# Designing a minibinder for a BrnT family toxin

A cysteine juts from a loop of this BrnT family toxin from Pseudomonadota, between a helix bearing charged side chains and a largely nonpolar patch. An 88-residue helical minibinder is modelled against that surface. All structures and binding effects described here come from computation, and none is measured.

Target sequence: MQFTCNSIKNEINIRDRCLPLLAAQVMFNSDMVVREDTRKAYPERRFIGYNTIDGRLMVVVFCIPADDHIHIISFRKANRREQTKFENQSF

Starting binder: MSRREELKELARAYAEAYIKFSSNPAGREFFFLAAKAYLSFMFRGDKGKLRRLIRRMEKSDSYHHYRDSPEYREFRRELIRLLKRLAQ

Folding the sequences together gives this model.
């Protein structure tokens, strides 16, 4: 499984969140809940993944350019609304 | 240096090394463990777990015997050094 990201977006995420985008690789296991991101008409299919990492609900936005290739678009902590929704959906 | 700036320094070192070297299959476990160590410490502050993950990172380098570039070895050493500083 190859993970890639945009370098400028990665630096912004480190600057603003202390999170390198490629650390999101730890989320990619059978516990991750994945939904397609249909909030905008993106040129490619985008996905939102939710997973708890060391007690913290995390959110990753990614696309799949090819088999065995995950491109990370964003990586952050879940906000309060997302945590409540995740808990209420019994994941 | 503040804890936040130490985390950013480590995050930048991780990203730089990953971009240059993650296509090497022998390094994939190292970078996975580095990500786990970083996030675990950031979220829980558990220095014991951080030290255990660092020891696993030190052992994961089967590639160093024959194919490691000097540049890869330096990035590996630097990531471990930065993680150890957080564990102090």
């Amino acid at each position: 499984m190859q993970f890639t990201c945009n370098s400028i977006k990665n630096e912004i995420n480190i600057r603003d969140r202390c999170l390198p985008l490629l650390a999101a690789q730890v989320m990619f296991n059978s516990d991750m809940v994945v939904r397609e991101d249909t909030r905008k008409a993106y040129p490619e299919r985008r996905f939102i993944g939710y997973n708890t990492i060391d007690g913290r609900l995390m959110v990753v936005v990614f696309c799949i350019p090819a088999d065995d290739h995950i491109h990370i678009i964003s990586f952050r902590k879940a906000n309060r609304r997302e945590q409540t929704k995740f808990e209420n959906q019994s994941f | 240096m503040s804890r936040r700036e130490e985390l950013k320094e480590l995050a930048r070192a991780y990203a730089e090394a990953y971009i240059k070297f993650s296509s090497n299959p022998a390094g994939r476990e190292f970078f996975f463990l580095a990500a786990k160590a970083y996030l675990s410490f950031m979220f829980r502050g558990d220095k014991g777990k951080l030290r255990r993950l660092i020891r696993r990172m030190e052992k994961s380098d089967s590639y160093h015997h024959y194919r490691d570039s000097p540049e890869y070895r330096e990035f590996r050493r630097e990531l471990i050094r930065l993680l150890k500083r957080l564990a102090q």

Every substitution is in the binder. Each design is made from, and compared with, the working design, meaning the best so far.

## The faces of the first and second helices

Q: Binder Phe31 grazes target Gln25, and His64 lies in a loop with no steady target contact. What comes of changing phenylalanine 31 to leucine and histidine 64 to aspartate?

A: Predicted affinity decreases sharply, and the starting binder remains the working design. Neither new residue holds a contact, while binder Lys8 and Ser40 lose hydrogen bonds to target Arg15 and Asp54. The local contacts do not explain so large an effect.

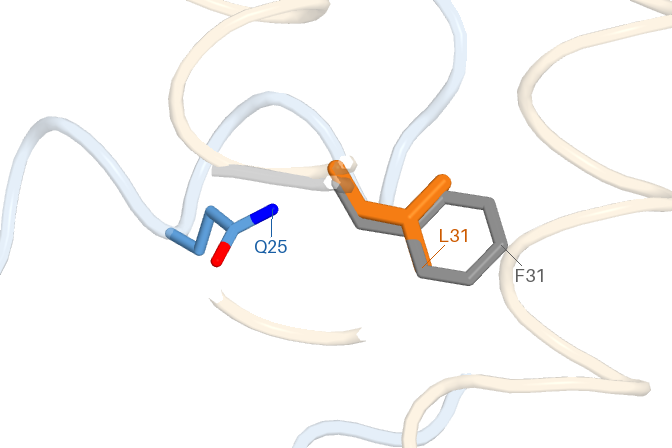
Phenylalanine 31 to leucine beside target Gln25, with the old side chain gray, the new one orange and target residues blue. These views use one predicted model apiece and draw its polar contacts as dashes; some don't hold up in repeat predictions, and the text doesn't count them.

Q: In the first helix, Ala11 rests against target Ile14 and Pro20. Binder Tyr14 lies on target Pro20 and Leu22 and hydrogen-bonds to Gln25. How does alanine 11 to valine fare with tyrosine 14 to phenylalanine?

A: The design scores far below the starting binder and is dropped. Val11 keeps alanine's partners, but Phe14, lacking the hydroxyl, loses the hydrogen bond and only brushes Pro20. Either that loss or crowding by valine could be responsible.

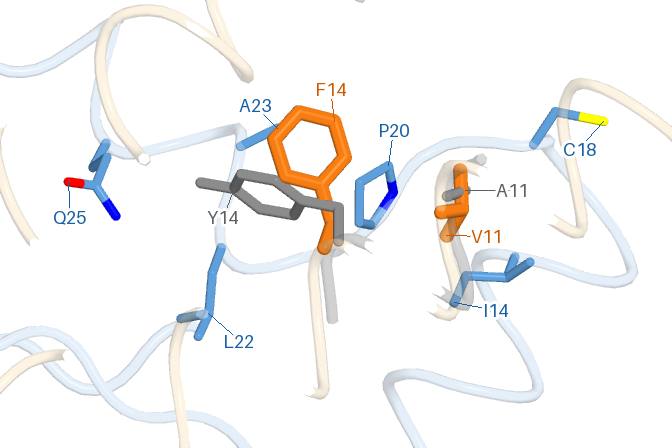
Alanine 11 to valine and tyrosine 14 to phenylalanine, with target Ile14, Pro20, Leu22 and Gln25.

Q: Binder Arg4 leans on target Cys18, and Ala35 on target Ala23. What about arginine 4 to methionine plus alanine 35 to glycine?

A: The predicted effect is neutral, so neither is kept. Met4 still covers Cys18, suggesting that this contact needs no charge. Gly35 barely reaches target Ala23 and Val26, while binder Leu7 gains contact with Cys18.

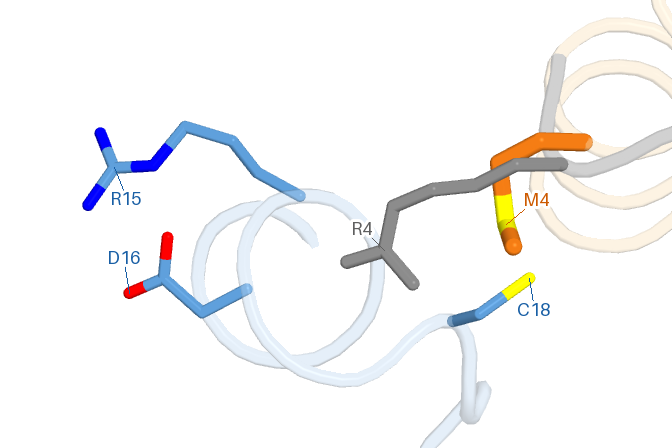
Arginine 4 to methionine near target Arg15, Asp16 and Cys18.

Q: In the second helix, Arg28 skims target Met1 and Phe31 skims target Gln25. What follows from arginine 28 to glutamine with phenylalanine 31 to leucine?

A: Predicted affinity increases, and this becomes the working design. Both contacts stay light, but binder Tyr14 gains a hydrogen bond to the backbone of target Leu22, so the helices may sit better. Neither substitution can claim the credit alone, though Leu31 is evidently acceptable in this pairing.

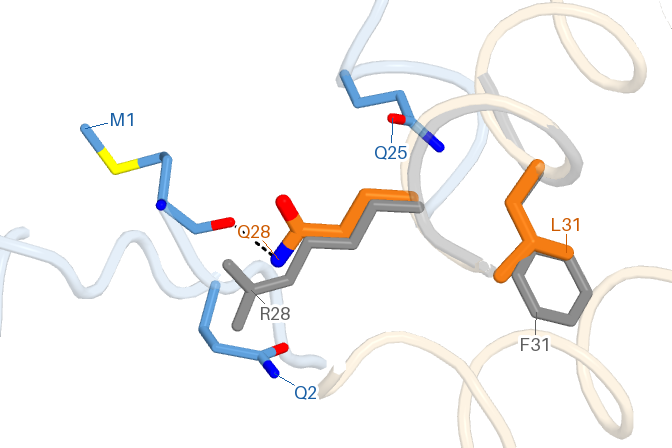
Arginine 28 to glutamine and phenylalanine 31 to leucine, near target Met1, Gln2 and Gln25.

## Around the cysteine loop

Q: Binder Met42 lies across target Cys18 and Leu19, whereas Ser69 makes no lasting target contact. What happens with methionine 42 to histidine and serine 69 to aspartate?

A: The predicted effect is strongly negative, and the pair is discarded. His42 keeps both partners and adds hydrogen bonds to the backbone of target Arg17 and Cys18, while Asp69 stays clear. These contacts do not explain the drop, although a rigid ring may be awkward here.

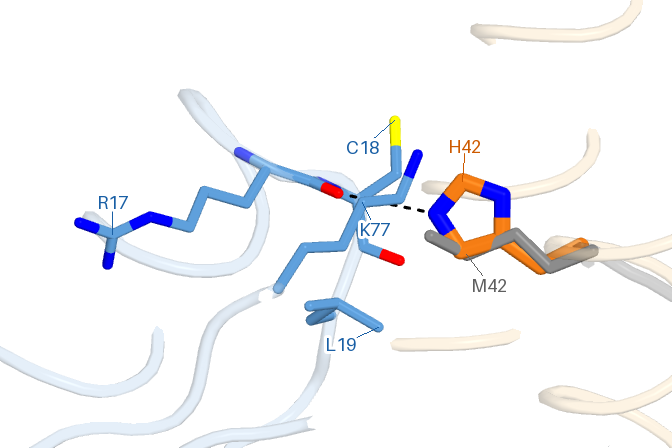
Methionine 42 to histidine beside target Arg17, Cys18 and Leu19.

Q: Binder Ala11 sits on target Ile14 and Pro20. Binder Tyr18 covers target Phe3 and Leu22 and hydrogen-bonds to the Phe3 backbone. What do alanine 11 to tyrosine and tyrosine 18 to histidine do?

A: Predicted affinity decreases greatly, so the working design stands. Tyr11 adds packing and a backbone hydrogen bond at target Cys18, but binder Arg4 loses its hold on Cys18 and Arg15. His18 gives up Phe3 and bonds to target Gln25. The large ring at position 11 may displace its neighbours.

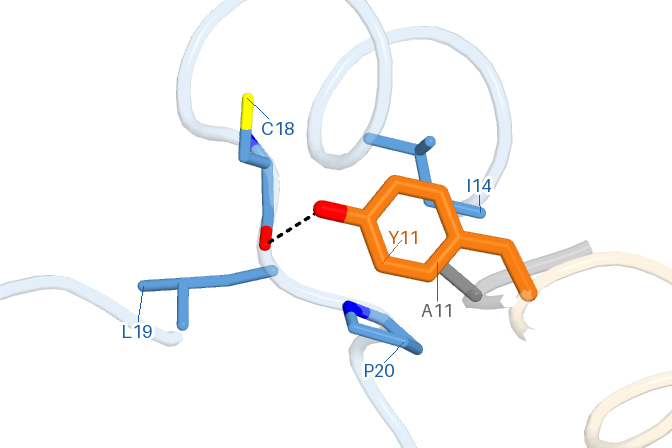
Alanine 11 to tyrosine among target Ile14, Cys18, Leu19 and Pro20.

Q: Ala11 meets target Ile14 and Pro20, and Lys49, in the binder's third helix, forms a salt bridge with target Asp54. What results from alanine 11 to valine and lysine 49 to glutamate?

A: The design scores far below the working design and is set aside. No reliable binding arrangement emerges, so new contacts cannot be read. Valine may crowd a tight spot, and glutamate would put like charges where the salt bridge was.

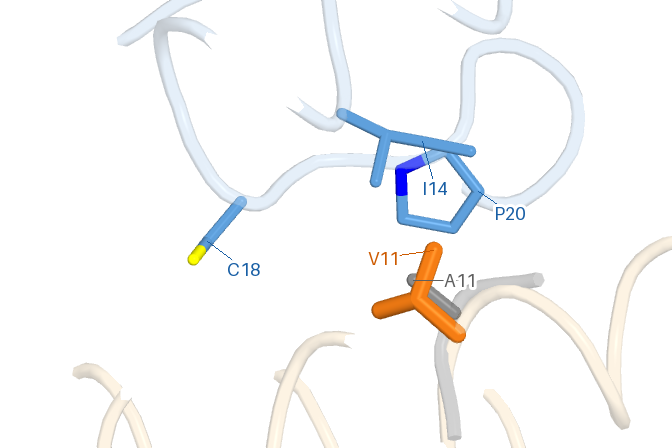
Alanine 11 to valine, with target Ile14, Cys18 and Pro20.

Q: Binder Ala11 touches target Ile14 and Pro20, while Met42 touches target Cys18 and Leu19. How does alanine 11 to isoleucine combine with methionine 42 to tyrosine?

A: Predicted affinity decreases steeply, and neither is retained. The model cannot place the binder with confidence. Added bulk on both sides of the cysteine loop plausibly stops the helices from settling around it.

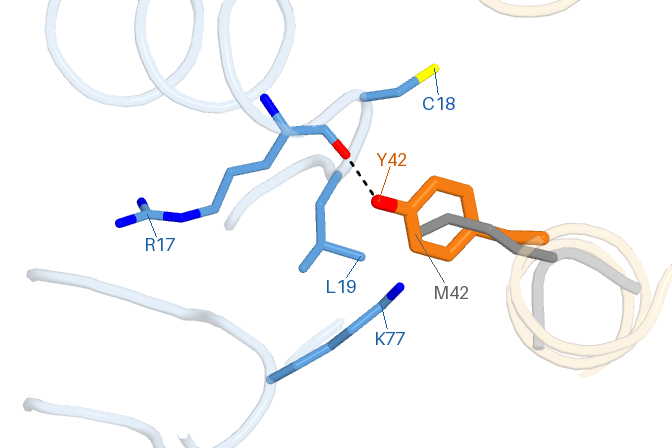
Methionine 42 to tyrosine near target Arg17, Cys18, Leu19 and Lys77.

Q: Binder Gln28 only brushes target Met1, and Met42 rests on target Cys18 and Leu19. What is the effect of glutamine 28 to arginine with methionine 42 to aspartate?

A: The predicted effect is large and negative, leaving the working design unchanged. Arg28 holds no contact, and Asp42 merely grazes target Cys18, Leu19 and Lys77. Binder Tyr14 loses its bond to the Leu22 backbone, and Tyr38 slips off Cys18. A carboxylate probably suits this nonpolar spot poorly, but the reversal at position 28 may also contribute.

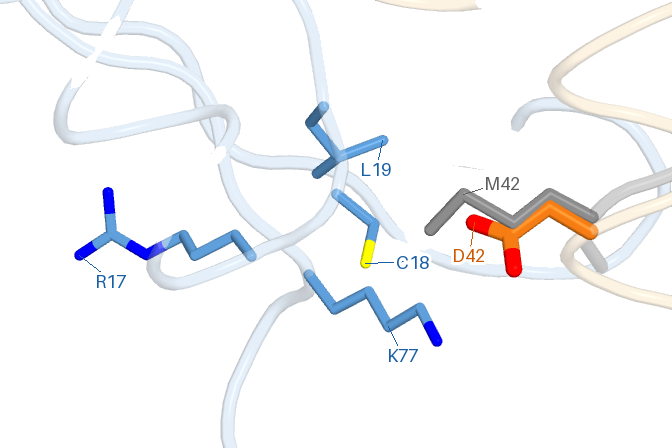
Methionine 42 to aspartate beside target Cys18, Leu19 and Lys77.

## The flanking helices and the aspartate loop

Q: Binder Phe32 lies against target Gln25 and Val26, and Lys36 just reaches Val26. What comes of phenylalanine 32 to leucine and lysine 36 to aspartate?

A: Predicted affinity decreases, and the design is not kept. The binder docks differently, with Leu32 on target Cys18 and Asp36 out of contact. The broad aromatic ring may help fix the original orientation, though the charge reversal could matter too.

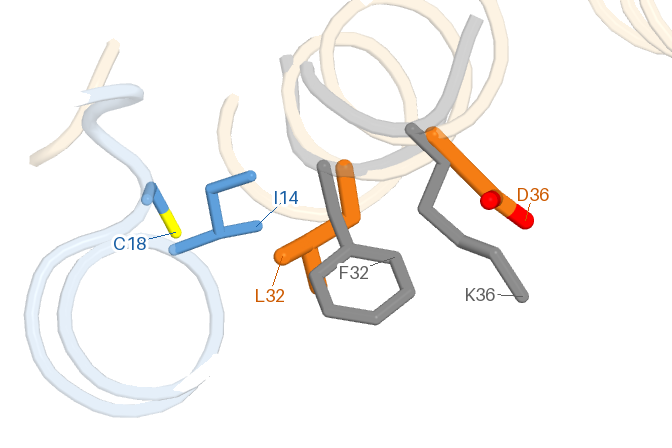
Phenylalanine 32 to leucine and lysine 36 to aspartate, with the old binder laid onto the new pose near target Ile14 and Cys18.

Q: Binder Arg4 now hydrogen-bonds to the backbone of target Arg15 and Asp16 while touching Cys18. Binder Arg12 contacts target Ile14 and forms a salt bridge with Glu11. How do arginine 4 to lysine and arginine 12 to aspartate fare?

A: The design scores below the working design and is dropped. Lys4 keeps only the Cys18 contact, and Asp12 scarcely reaches Ile14. Since methionine was tolerated at position 4, replacing the salt bridge with an acid near Glu11 seems the likelier cost.

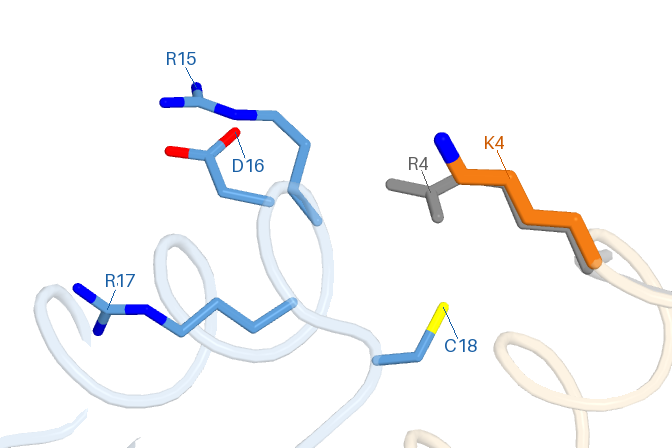
Arginine 4 to lysine near target Arg15, Asp16 and Cys18.

Q: Binder Ser40 hydrogen-bonds to target Asp54, and Met42 covers target Cys18 and Leu19. What happens with serine 40 to alanine and methionine 42 to alanine?

A: Predicted affinity is essentially unchanged, and the working design stays. Ala40 bonds to Asp54 through its backbone, so the hydroxyl appears dispensable. Ala42 loses its contacts, but binder Phe43 picks up Leu19, perhaps compensating.

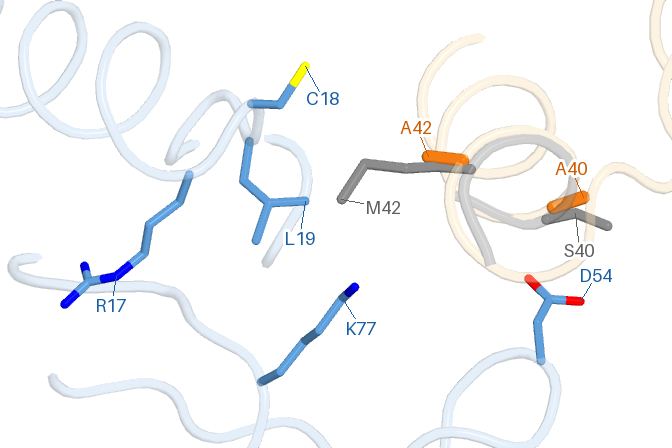
Methionine 42 to alanine and serine 40 to alanine, with target Cys18, Leu19 and Asp54.

Q: Binder Ala15 lightly touches target Asn10, and Ser40 hydrogen-bonds to target Asp54. What follows from alanine 15 to serine with serine 40 to alanine?

A: The predicted effect is positive, and both substitutions enter the working design. Ser15 hydrogen-bonds to Asn10, Ala40 holds Asp54 through its backbone, and binder Phe43 extends to target Leu19 and Asp54. A small hydroxyl reaching a nearby amide is a plausible source of the gain, but it is not tested alone.

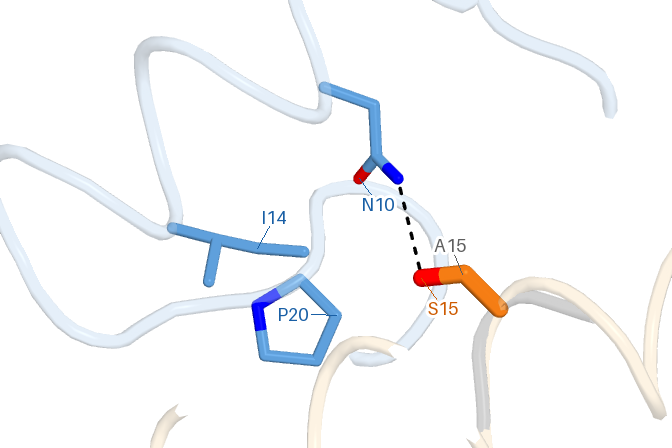
Alanine 15 to serine near target Asn10, Ile14 and Pro20.

## The rim of the site and the target's strands

Q: Binder Met42 packs against target Cys18 and Leu19, while loop residue Ser62 has no stable target contact. What do methionine 42 to lysine and serine 62 to isoleucine do?

A: The design scores level with the working design and is not adopted. Lys42 keeps both contacts and bonds to the backbone of target Arg17, while Ile62 stays away. Lysine's flexible hydrocarbon stem probably stands in for methionine.

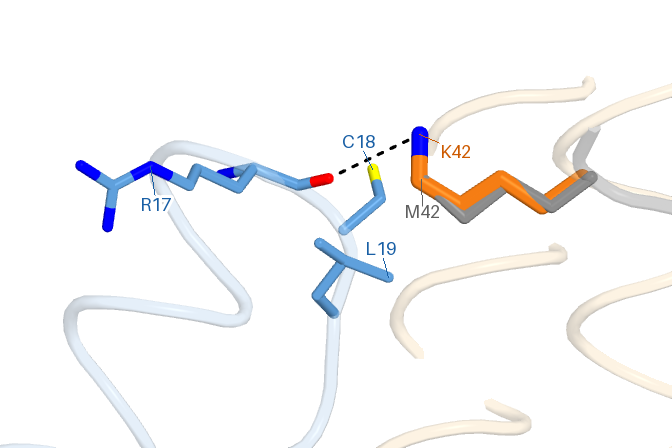
Methionine 42 to lysine beside target Arg17, Cys18 and Leu19.

Q: Binder Tyr18 lies on target Phe3 and Leu22, bonding to the Phe3 backbone, and Ser23 grazes target Gln2. What about tyrosine 18 to methionine plus serine 23 to lysine?

A: The predicted effect is neutral, so neither is carried forward. Met18 settles on target Leu22 and Gln25, and Lys23 leans on Gln2, which loses its hydrogen bond with binder Ser22. New packing may offset the lost bonds.

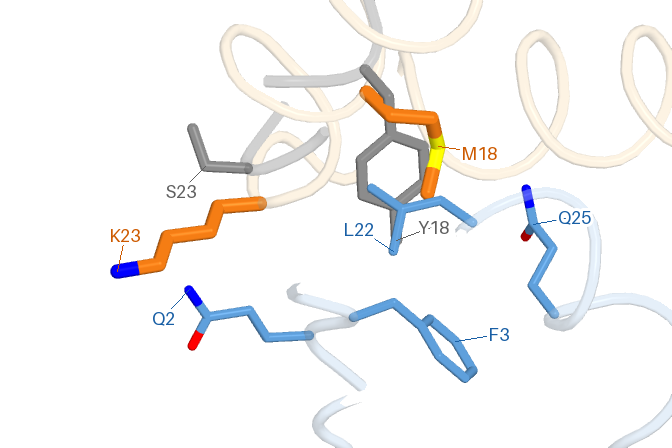
Tyrosine 18 to methionine and serine 23 to lysine, with target Gln2, Phe3, Leu22 and Gln25.

Q: Binder Tyr18 engages target Phe3 and Leu22, and Gln28 skims target Met1 and Gln2. How does tyrosine 18 to methionine fare with glutamine 28 to phenylalanine?

A: Predicted affinity holds roughly steady, and the working design remains. Met18 again takes Leu22 and Gln25, while Phe28 covers target Phe3 and Gln25. Binder Ser22 loses its bond to Gln2, and Leu39 leaves target Phe75, so the gains and losses may cancel.

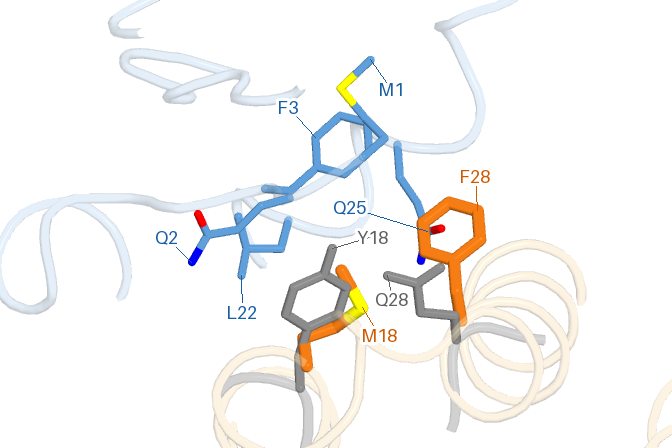
Tyrosine 18 to methionine and glutamine 28 to phenylalanine, near target Phe3, Leu22 and Gln25.

Q: Binder Phe43 spans target Leu19, Ile53, Asp54, Arg56, Met58 and Lys77. Binder Arg44 rests on Asp54 and bonds to its backbone. What results from phenylalanine 43 to leucine and arginine 44 to methionine?

A: The design scores about the same as the working design and is not kept. Leu43 retains Ile53, Arg56, Met58 and Lys77, and Met44 touches Asp54 without the hydrogen bond. Nonpolar coverage seems to matter more here than an aromatic ring.

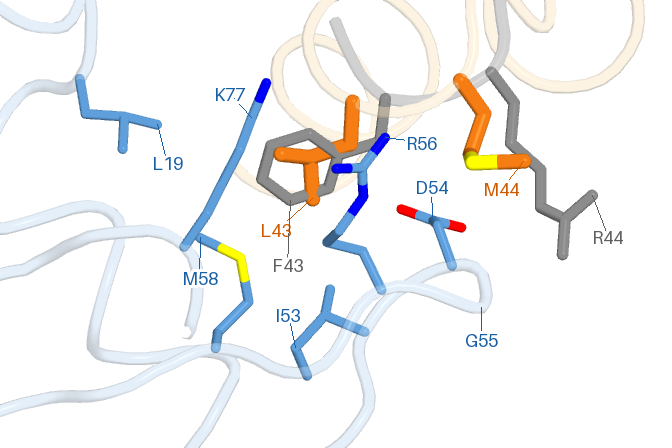
Phenylalanine 43 to leucine and arginine 44 to methionine, with target Ile53, Asp54, Arg56, Met58 and Lys77.

## What this target wants

The best design combines alanine 15 to serine, arginine 28 to glutamine, phenylalanine 31 to leucine and serine 40 to alanine. Its predicted affinity is far above the starting binder's, and its interface is modelled with confidence.

Final binder: MSRREELKELARAYSEAYIKFSSNPAGQEFLFLAAKAYLAFMFRGDKGKLRRLIRRMEKSDSYHHYRDSPEYREFRRELIRLLKRLAQ

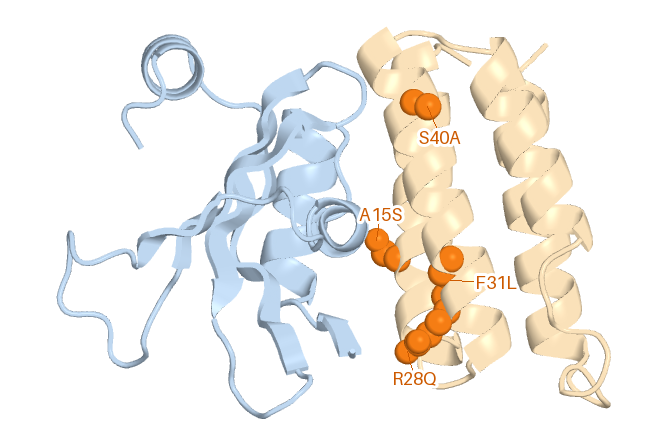
The final complex, with the target pale blue, the binder pale orange and side chains that differ from the start as orange spheres.

The predictions favor two helices closely enclosing the target's Cys18 to Pro20 loop, though paired substitutions make single-position lessons tentative. On the first helix, they favor a small Ala11, Tyr14 bonding to target Leu22 and Gln25, and Ser15 reaching target Asn10. Binder Arg4, Leu7 and Lys8 cover the cysteine, and position 18 accepts tyrosine or methionine against target Leu22.

On the second helix, Phe32 covers target Gln25 and Val26, Tyr38 holds the cysteine loop, and Leu39 and a sizeable nonpolar residue at 43 meet the target's strands. Position 40 needs no hydroxyl, and 42 accepts small or flexible side chains. Positive charges at binder positions 12 and 49 complement target Glu11 and Asp54.

The predictions disfavor designs with added bulk at position 11, rings or aspartate at 42, or acids at 12 and 49, even where a substitution brings new hydrogen bonds.